The target is the protein component of ribonuclease P, the enzyme that trims precursor tRNAs, from Chitinophagaceae. Its site spans helices, strands and loops, mixing hydrophobic side chains with many lysines and arginines.

Target sequence: MAKPFGLGKKEKLKSRKQIDTLFASGKSFTVFPIRVTYRFVSSADEHHAQIGVTVSKRYFKKAVDRNKVKRLLREAYRLQKAELAGQLQQSKLKAYLFFIYTDKTIASFDVFKTAMSACLRKLQNKLATVHEDTV

The starting design is a 71-residue minibinder: QFWDFDSAEDLLEYKATRYYDELKEMKEKGEDMSELFEYALNVLSNMVFMLDLDESLFKKYKKMLSEVVYN

Computed backbone of the complex, before any changes:
Amino acid sequence: MAKPFGLGKKEKLKSRKQIDTLFASGKSFTVFPIRVTYRFVSSADEHHAQIGVTVSKRYFKKAVDRNKVKRLLREAYRLQKAELAGQLQQSKLKAYLFFIYTDKTIASFDVFKTAMSACLRKLQNKLATVHEDTV
Amino acid sequence: QFWDFDSAEDLLEYKATRYYDELKEMKEKGEDMSELFEYALNVLSNMVFMLDLDESLFKKYKKMLSEVVYN
């Protein structure tokens, strides 16, 4: 018998533990309209970011609108993630990042890009502080 | 993508439901629930804050978990 539940179950347990740890001990900041929750950890073998995106049902009752917001967040991150990714590799750190959209209407993609750029710059500054502390 | 929930509320509900089920299982086994209960409340409180959600949602899920622990 194939082990689909074993593999899926194993993946779920990791995700569940990582989500718990992020919200139990992670840190947050806001660059309107994006809120970021993050945690950096030392890693022996993987030095990259794992990300999640979400949005509240409070202002976005239709799933199509929530999905659009999530796509805009992911695309803004994808276009601008390279410098942070390189820094994580150099520092031998793994990052867990969660981006939350906090505005009540869907802004233009330029707004998403500008806010995400500022979020990523703040994350890079925080990462540099962690690296400096360990030298 | 590491986490793919439809909304922030769905993510919170998912975690609260997992804690509820885990507490119920501990109760059925006669195990001490106090450590998990306090940890769960801390995580849920932080999620409401970090996900920019209404504080009433924390009160809702705290009540739900409390009913397992104290009933």
């Amino acid at each position: 018998m194939a082990k689909p539940f074993g593999l899926g179950k194993k993946e779920k347990l990791k995700s569940r533990k990582q989500i718990d740890t992020l919200f139990a001990s992670g840190k947050s900041f806001t660059v309107f309209p994006i809120r970021v929750t993050y945690r950096f950890v030392s890693s022996a073998d993987e030095h990259h970011a794992q990300i999640g995106v979400t949005v509240s049902k409070r202002y976005f009752k239709k799933a199509v609108d929530r999905n659009k917001v999530k796509r805009l967040l992911r695309e803004a991150y994808r276009l601008q993630k390279a410098e942070l990714a390189g820094q994580l590799q150099q520092s031998k750190l793994k990052a867990y990042l969660f981006f939350i959209y906090t505005d009540k209407t869907i802004a233009s993609f330029d707004v998403f890009k500008t806010a995400m750029s500022a979020c990523l710059r703040k994350l890079q500054n925080k990462l540099a502080t962690v690296h400096e502390d360990t030298v | 993508q590491f986490w793919d929930f439809d909304s922030a509320e769905d993510l919170l509900e998912y975690k609260a439901t997992r804690y509820y089920d885990e507490l119920k299982e501990m109760k059925e086994k006669g195990e001490d629930m106090s450590e998990l209960f306090e940890y769960a409340l801390n995580v849920l409180s932080n999620m409401v804050f970090m996900l920019d959600l209404d504080e009433s949602l924390f009160k809702k899920y705290k009540k739900m978990l409390s009913e397992v622990v104290y009933n």

All structures and changes in binding here are predicted, not measured. Each trial makes swaps in the parent sequence, meaning the best design so far.

What happens to binding with p.Phe2Tyr, p.Arg18Ser and p.Met50Phe? It is predicted to stay put. Binder Tyr2 and Phe50 touch more of the target, while Ser18 removes a positive charge near target Arg16 but gives up packing there. The parent sequence stays.

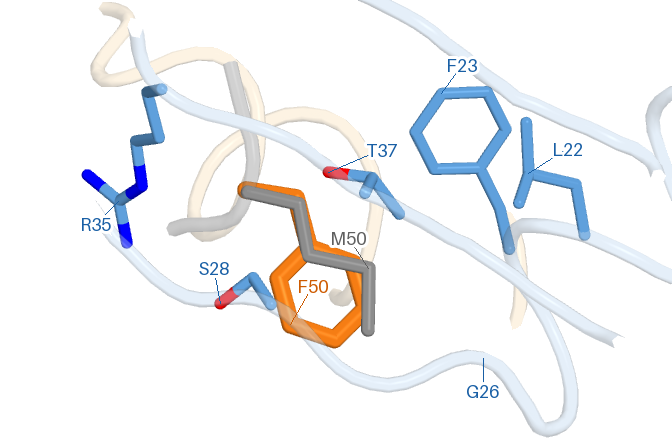
The p.Met50Phe swap near target Phe23, Ser28 and Thr37, with the old side chain gray, the new one orange and target residues blue. Dashes in these pictures mark polar contacts in a single prediction; the text goes by what most predictions agree on, which may be fewer bonds.

Do p.Phe2Tyr and p.Met50Arg strengthen the binder's hold? No, modelled binding stays roughly where it was. Binder Arg50 gains hydrogen bonds to target Ser28 and nearby backbone, but binder Asn46 loses its bond to target Phe23, perhaps cancelling the benefit. Neither swap is kept.

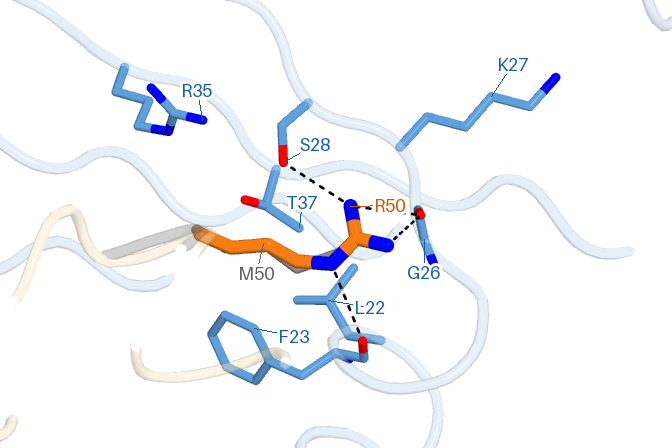
The p.Met50Arg swap beside target Phe23, Gly26 and Ser28.

Does a variant with p.Gln1Gly and p.Lys15Met gain or lose affinity? It gains predicted affinity and becomes the parent sequence. Binder Gly1 forms a backbone hydrogen bond with target Ile51. Binder Met15 gives up lysine's salt bridge to target Asp20 and lies against target Arg16, Ile19 and Asp20. A neutral chain plausibly relieves repulsion from that arginine, though this trial cannot separate the swaps.

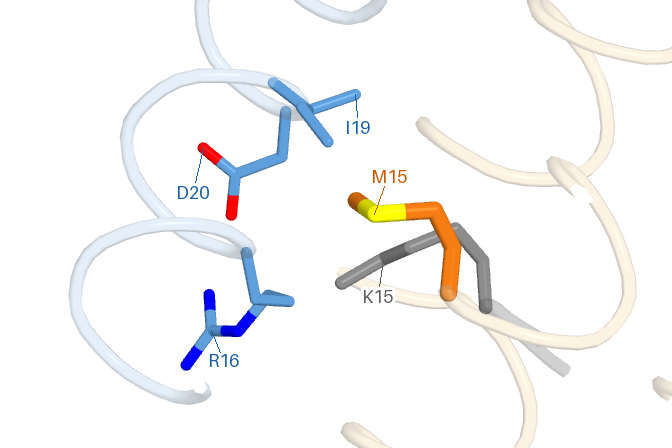
The p.Lys15Met swap among target Arg16, Ile19 and Asp20.

Say we put p.Phe5Ile, p.Met50Arg and p.Leu53Phe into the binder: gain, loss or no real change? A large predicted loss, so all are dropped. Binder Ile5 loses the ring's packing against target Pro4, Phe5 and Ile19, and binder Phe53 only grazes the surface. Since Arg50 was tolerated earlier, the missing ring is a reasonable suspect.

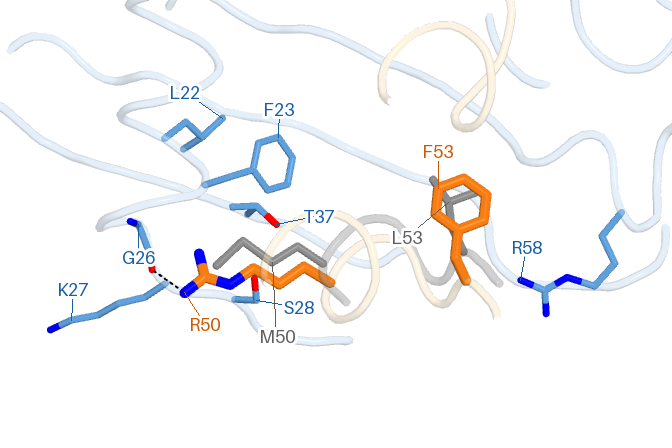
The p.Met50Arg and p.Leu53Phe swaps with target Phe23, Gly26 and Arg58.

What's the binding outcome of p.Trp3Phe and p.Met15Ser? A predicted reduction, and the parent sequence stands. Binder Trp3 spreads across target Ile19, Tyr96 and Phe98, which the smaller phenylalanine no longer reaches. Binder Ser15 trades methionine's packing for a hydrogen bond to target Asp20. Both swaps probably bury less surface.

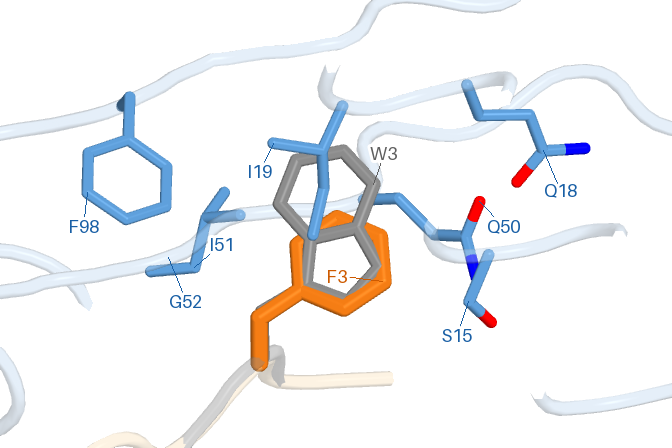
The p.Trp3Phe swap near target Ile19, Gly52 and Phe98.

What happens to binding with p.Asp4Met and p.Arg18Glu? It is expected to hold steady, and neither is kept. Binder Met4 forfeits salt bridges to target Lys70 and Arg74, while binder Glu18 removes a like charge near target Lys12. These effects may offset each other.

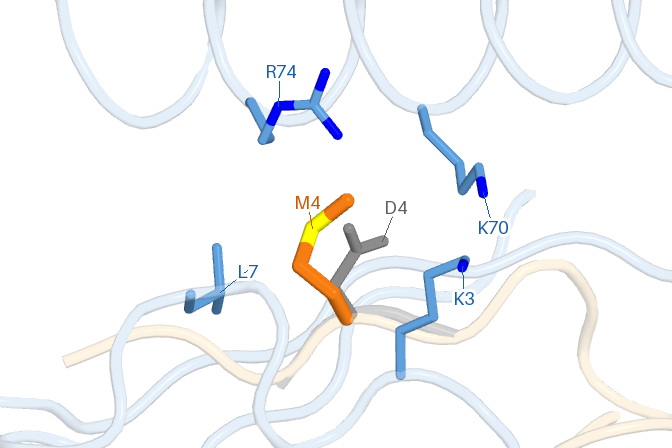
The p.Asp4Met swap near target Lys3, Lys70 and Arg74.

Do p.Gly1Gln and p.Met50Phe tighten the binder's grip? No, predicted binding barely moves, so the parent sequence stays. Binder Phe50 adds contact with target Ser28 to no evident benefit. Binder Gln1 keeps the backbone bond to target Ile51, suggesting that this bond does not need glycine.

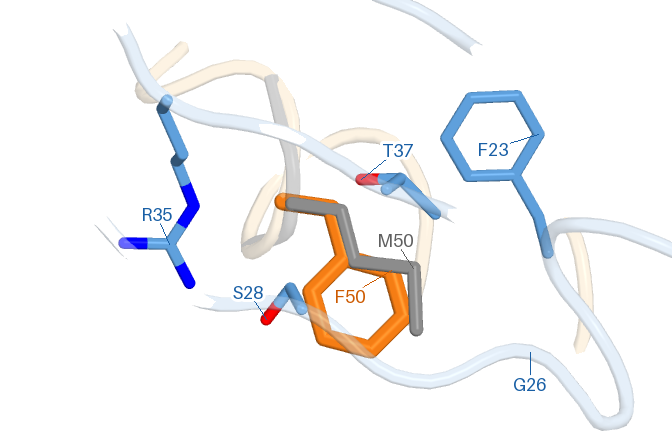
The p.Met50Phe swap beside target Phe23, Ser28 and Arg35.

Is affinity gained or lost with p.Tyr39Ile and p.Val43His? Predicted affinity falls, and both are discarded. Binder Tyr39 hydrogen-bonds to target Asp20 and rests against target Ala24, whereas isoleucine makes no lasting contact. Binder His43 picks up a bond to that aspartate, apparently without making up the difference.

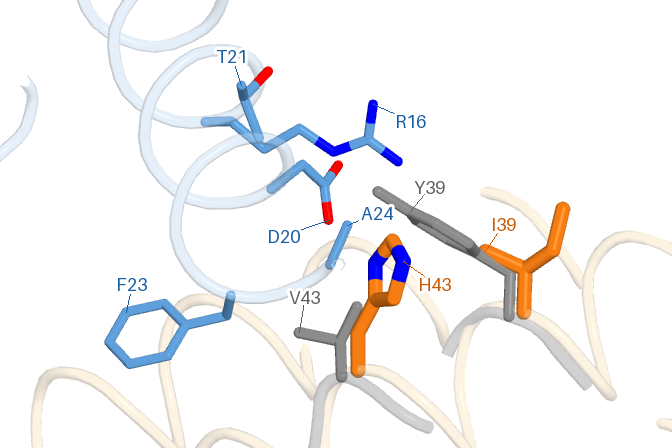
The p.Tyr39Ile and p.Val43His swaps near target Asp20 and Ala24.

Suppose we introduce p.Asn46Phe and p.Met47Arg: gain, loss or no real change? A large computed loss, so neither survives. In the parent sequence, binder Asn46 bonds to the backbone of target Phe23, and binder Met47 packs against the same residue. A charge may suit that hydrophobic spot poorly, but the variant cannot be placed reliably, so its contacts offer no explanation.

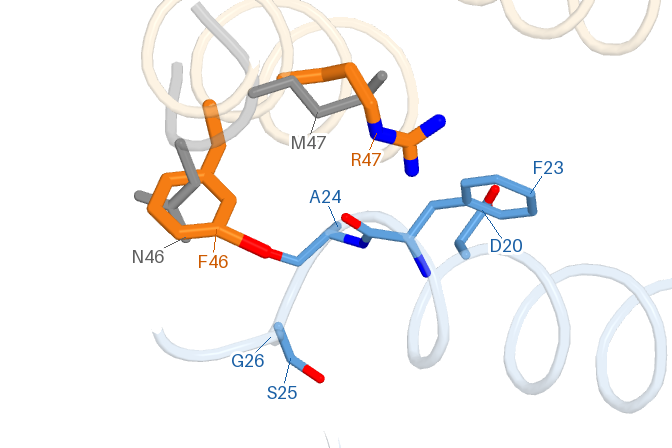
The p.Asn46Phe and p.Met47Arg swaps with target Phe23 and Ala24.

What comes of p.Trp3Met and p.Asp6Tyr? A reduction in predicted binding, leaving the parent sequence in place. Of tryptophan's broad footprint, binder Met3 retains only target Phe98. Binder Tyr6 loses the salt bridge to target Arg66, and binder Asp4 lets go of target Lys70. Lost packing and lost charge pairing could both contribute.

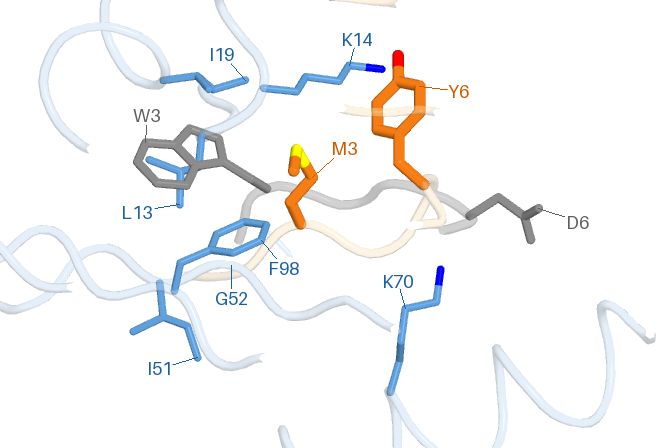
The p.Trp3Met and p.Asp6Tyr swaps with target Ile19, Lys70 and Phe98.

Where does binding go with p.Gly1Asn and p.Asn42Met? It is predicted to stay put. Binder Asn1 adds a hydrogen bond to target His48, and binder Met42 settles against target Ala24. These extra contacts seem to be worth little, and neither swap is kept.

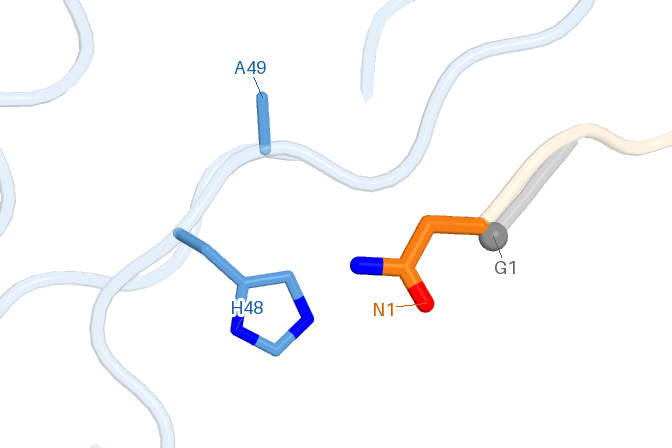
The p.Gly1Asn swap beside target His48 and Ala49.

Do p.Arg18Ser and p.Tyr39Arg strengthen the binder's hold? Yes, modelled binding strengthens, and both join the parent sequence. Binder Ser18 removes a positive charge near target Lys12 and hydrogen-bonds to target Arg16. Binder Arg39 replaces tyrosine's hydrogen bond to target Asp20 with a salt bridge. Ser18 brought no gain earlier in different company, which points toward Arg39 without isolating it.

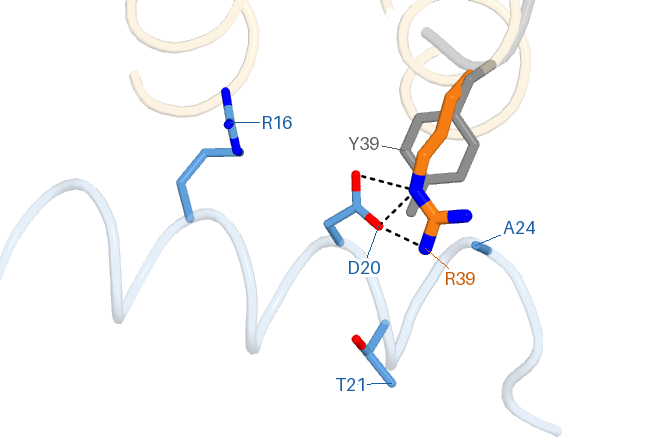
The p.Tyr39Arg swap near target Asp20 and Ala24.

Does a variant with p.Trp3Val, p.Ala8His and p.Met50Asn gain or lose affinity? It loses predicted affinity and is set aside. Binder His8 adds hydrogen bonds along target Thr54 to Ser56, and binder Asn50 bonds to target Arg35. Binder Val3, however, hardly reaches the target, and losing tryptophan's packing probably outweighs the new bonds.

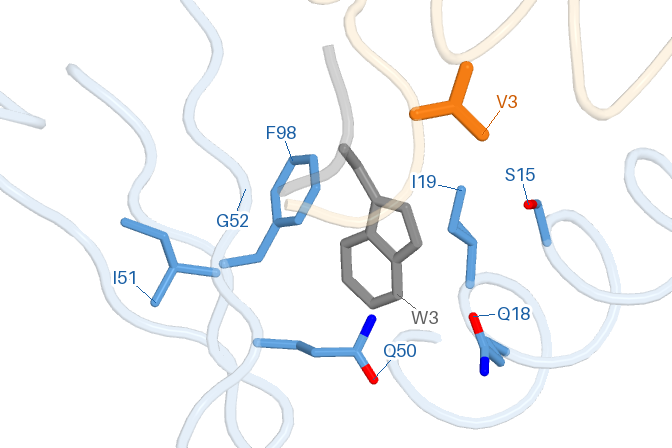
The p.Trp3Val swap near target Ser15, Ile19 and Phe98.

Say we engineer in p.Phe2Met, p.Tyr14Phe and p.Met50Glu: gain, loss or no real change? A predicted gain, and all three carry forward. Binder Met2 keeps the contacts with target Ile51 and Arg74. Binder Phe14 sheds tyrosine's hydrogen bonds but adds packing against target Ser15. Binder Glu50 still lies against target Phe23 while gaining a hydrogen bond to target Ser28 and a salt bridge to target Arg35. That charge pairing is an attractive explanation, though the credit belongs to the set.

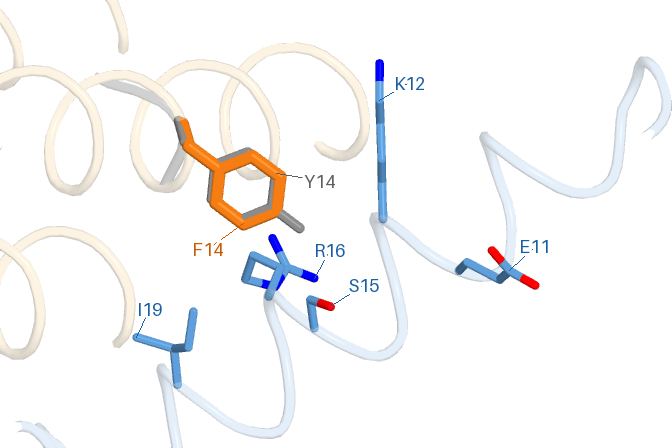
The p.Tyr14Phe swap beside target Lys12, Ser15 and Arg16.

What's the binding outcome of p.Phe14Ile and p.Met47Phe? A large predicted reduction, so both are dropped. Binder Ile14 keeps contact with target Lys12 but loses target Ser15 and Arg16. Binder Phe47 still meets target Phe23. Its rigid ring may fit less well than flexible methionine, but the contacts alone do not explain so steep a fall.

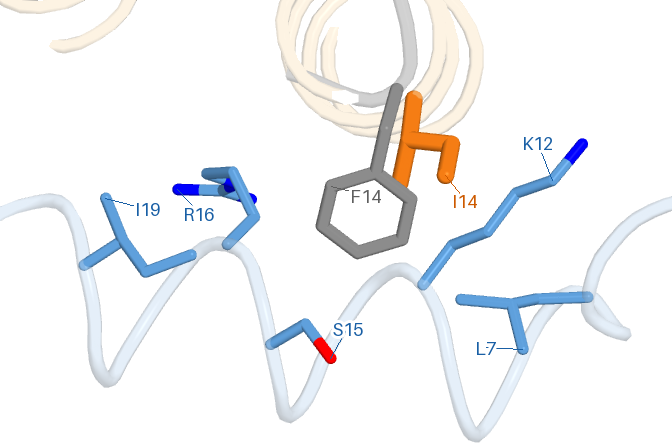
The p.Phe14Ile swap beside target Lys12, Ser15 and Arg16.

What happens to binding with p.Asp6Leu, p.Ser18Glu and p.Met47Tyr? It is predicted to fall sharply, and the parent sequence stands. Binder Leu6 loses the salt bridge to target Arg66, binder Glu18 loses the hydrogen bond to target Arg16, and binder Phe5 slips off target Ile19 and Phe98. Binder Tyr47 stays against target Phe23, although a ring may again fit poorly.

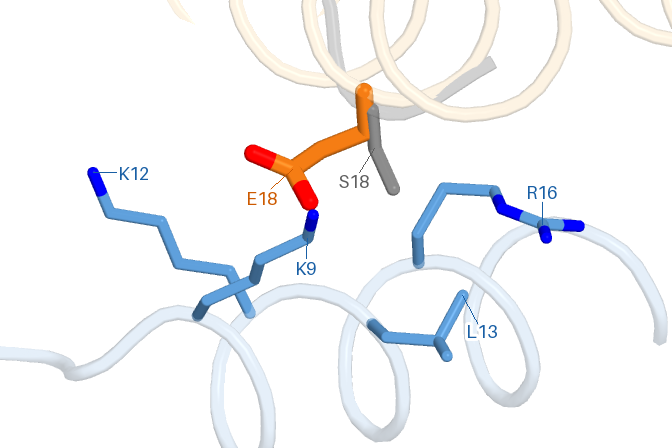
The p.Ser18Glu swap near target Lys9, Lys12 and Arg16.

The best design overall carries p.Gln1Gly, p.Phe2Met, p.Tyr14Phe, p.Lys15Met, p.Arg18Ser, p.Tyr39Arg and p.Met50Glu. It is predicted to bind far better than the start, with a confidently modelled interface.

Its sequence is: GMWDFDSAEDLLEFMATSYYDELKEMKEKGEDMSELFERALNVLSNMVFELDLDESLFKKYKKMLSEVVYN

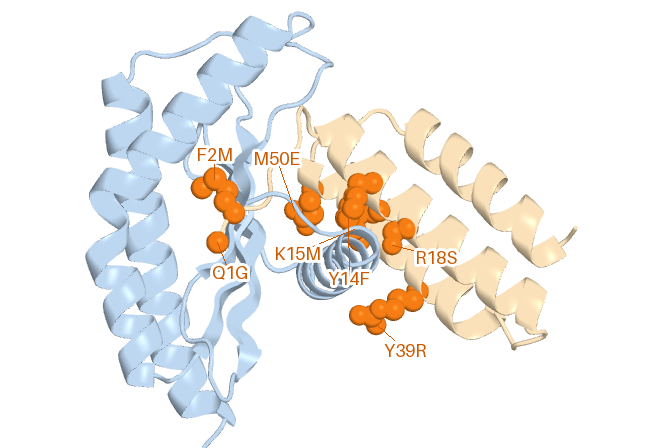
The final complex, with the target pale blue, the binder pale orange and side chains that differ from the start as orange spheres.

So what does this target want? Because the swaps came in groups, preferences at single positions remain inferences. The predictions favor large aromatics in the binder's opening loop, with Trp3 and Phe5 covering target Ile19 and Phe98. Binder position 1 holds on through its backbone and accepts varied side chains. Facing target Lys12 and Arg16, the favored binder residues are neutral: Phe14, Met15 and Ser18. Around target Phe23, they are the hydrogen-bonding Asn46 and the flexible, hydrophobic Met47.

The predictions also favor charges with an opposite partner: binder Arg39 with target Asp20, binder Glu50 with target Arg35, and binder Asp6 with target Arg66. They argue against shrinking the binder's Trp3, Phe5 or Phe14, putting a ring or arginine in place of its Met47, and trading broad packing for a few extra hydrogen bonds.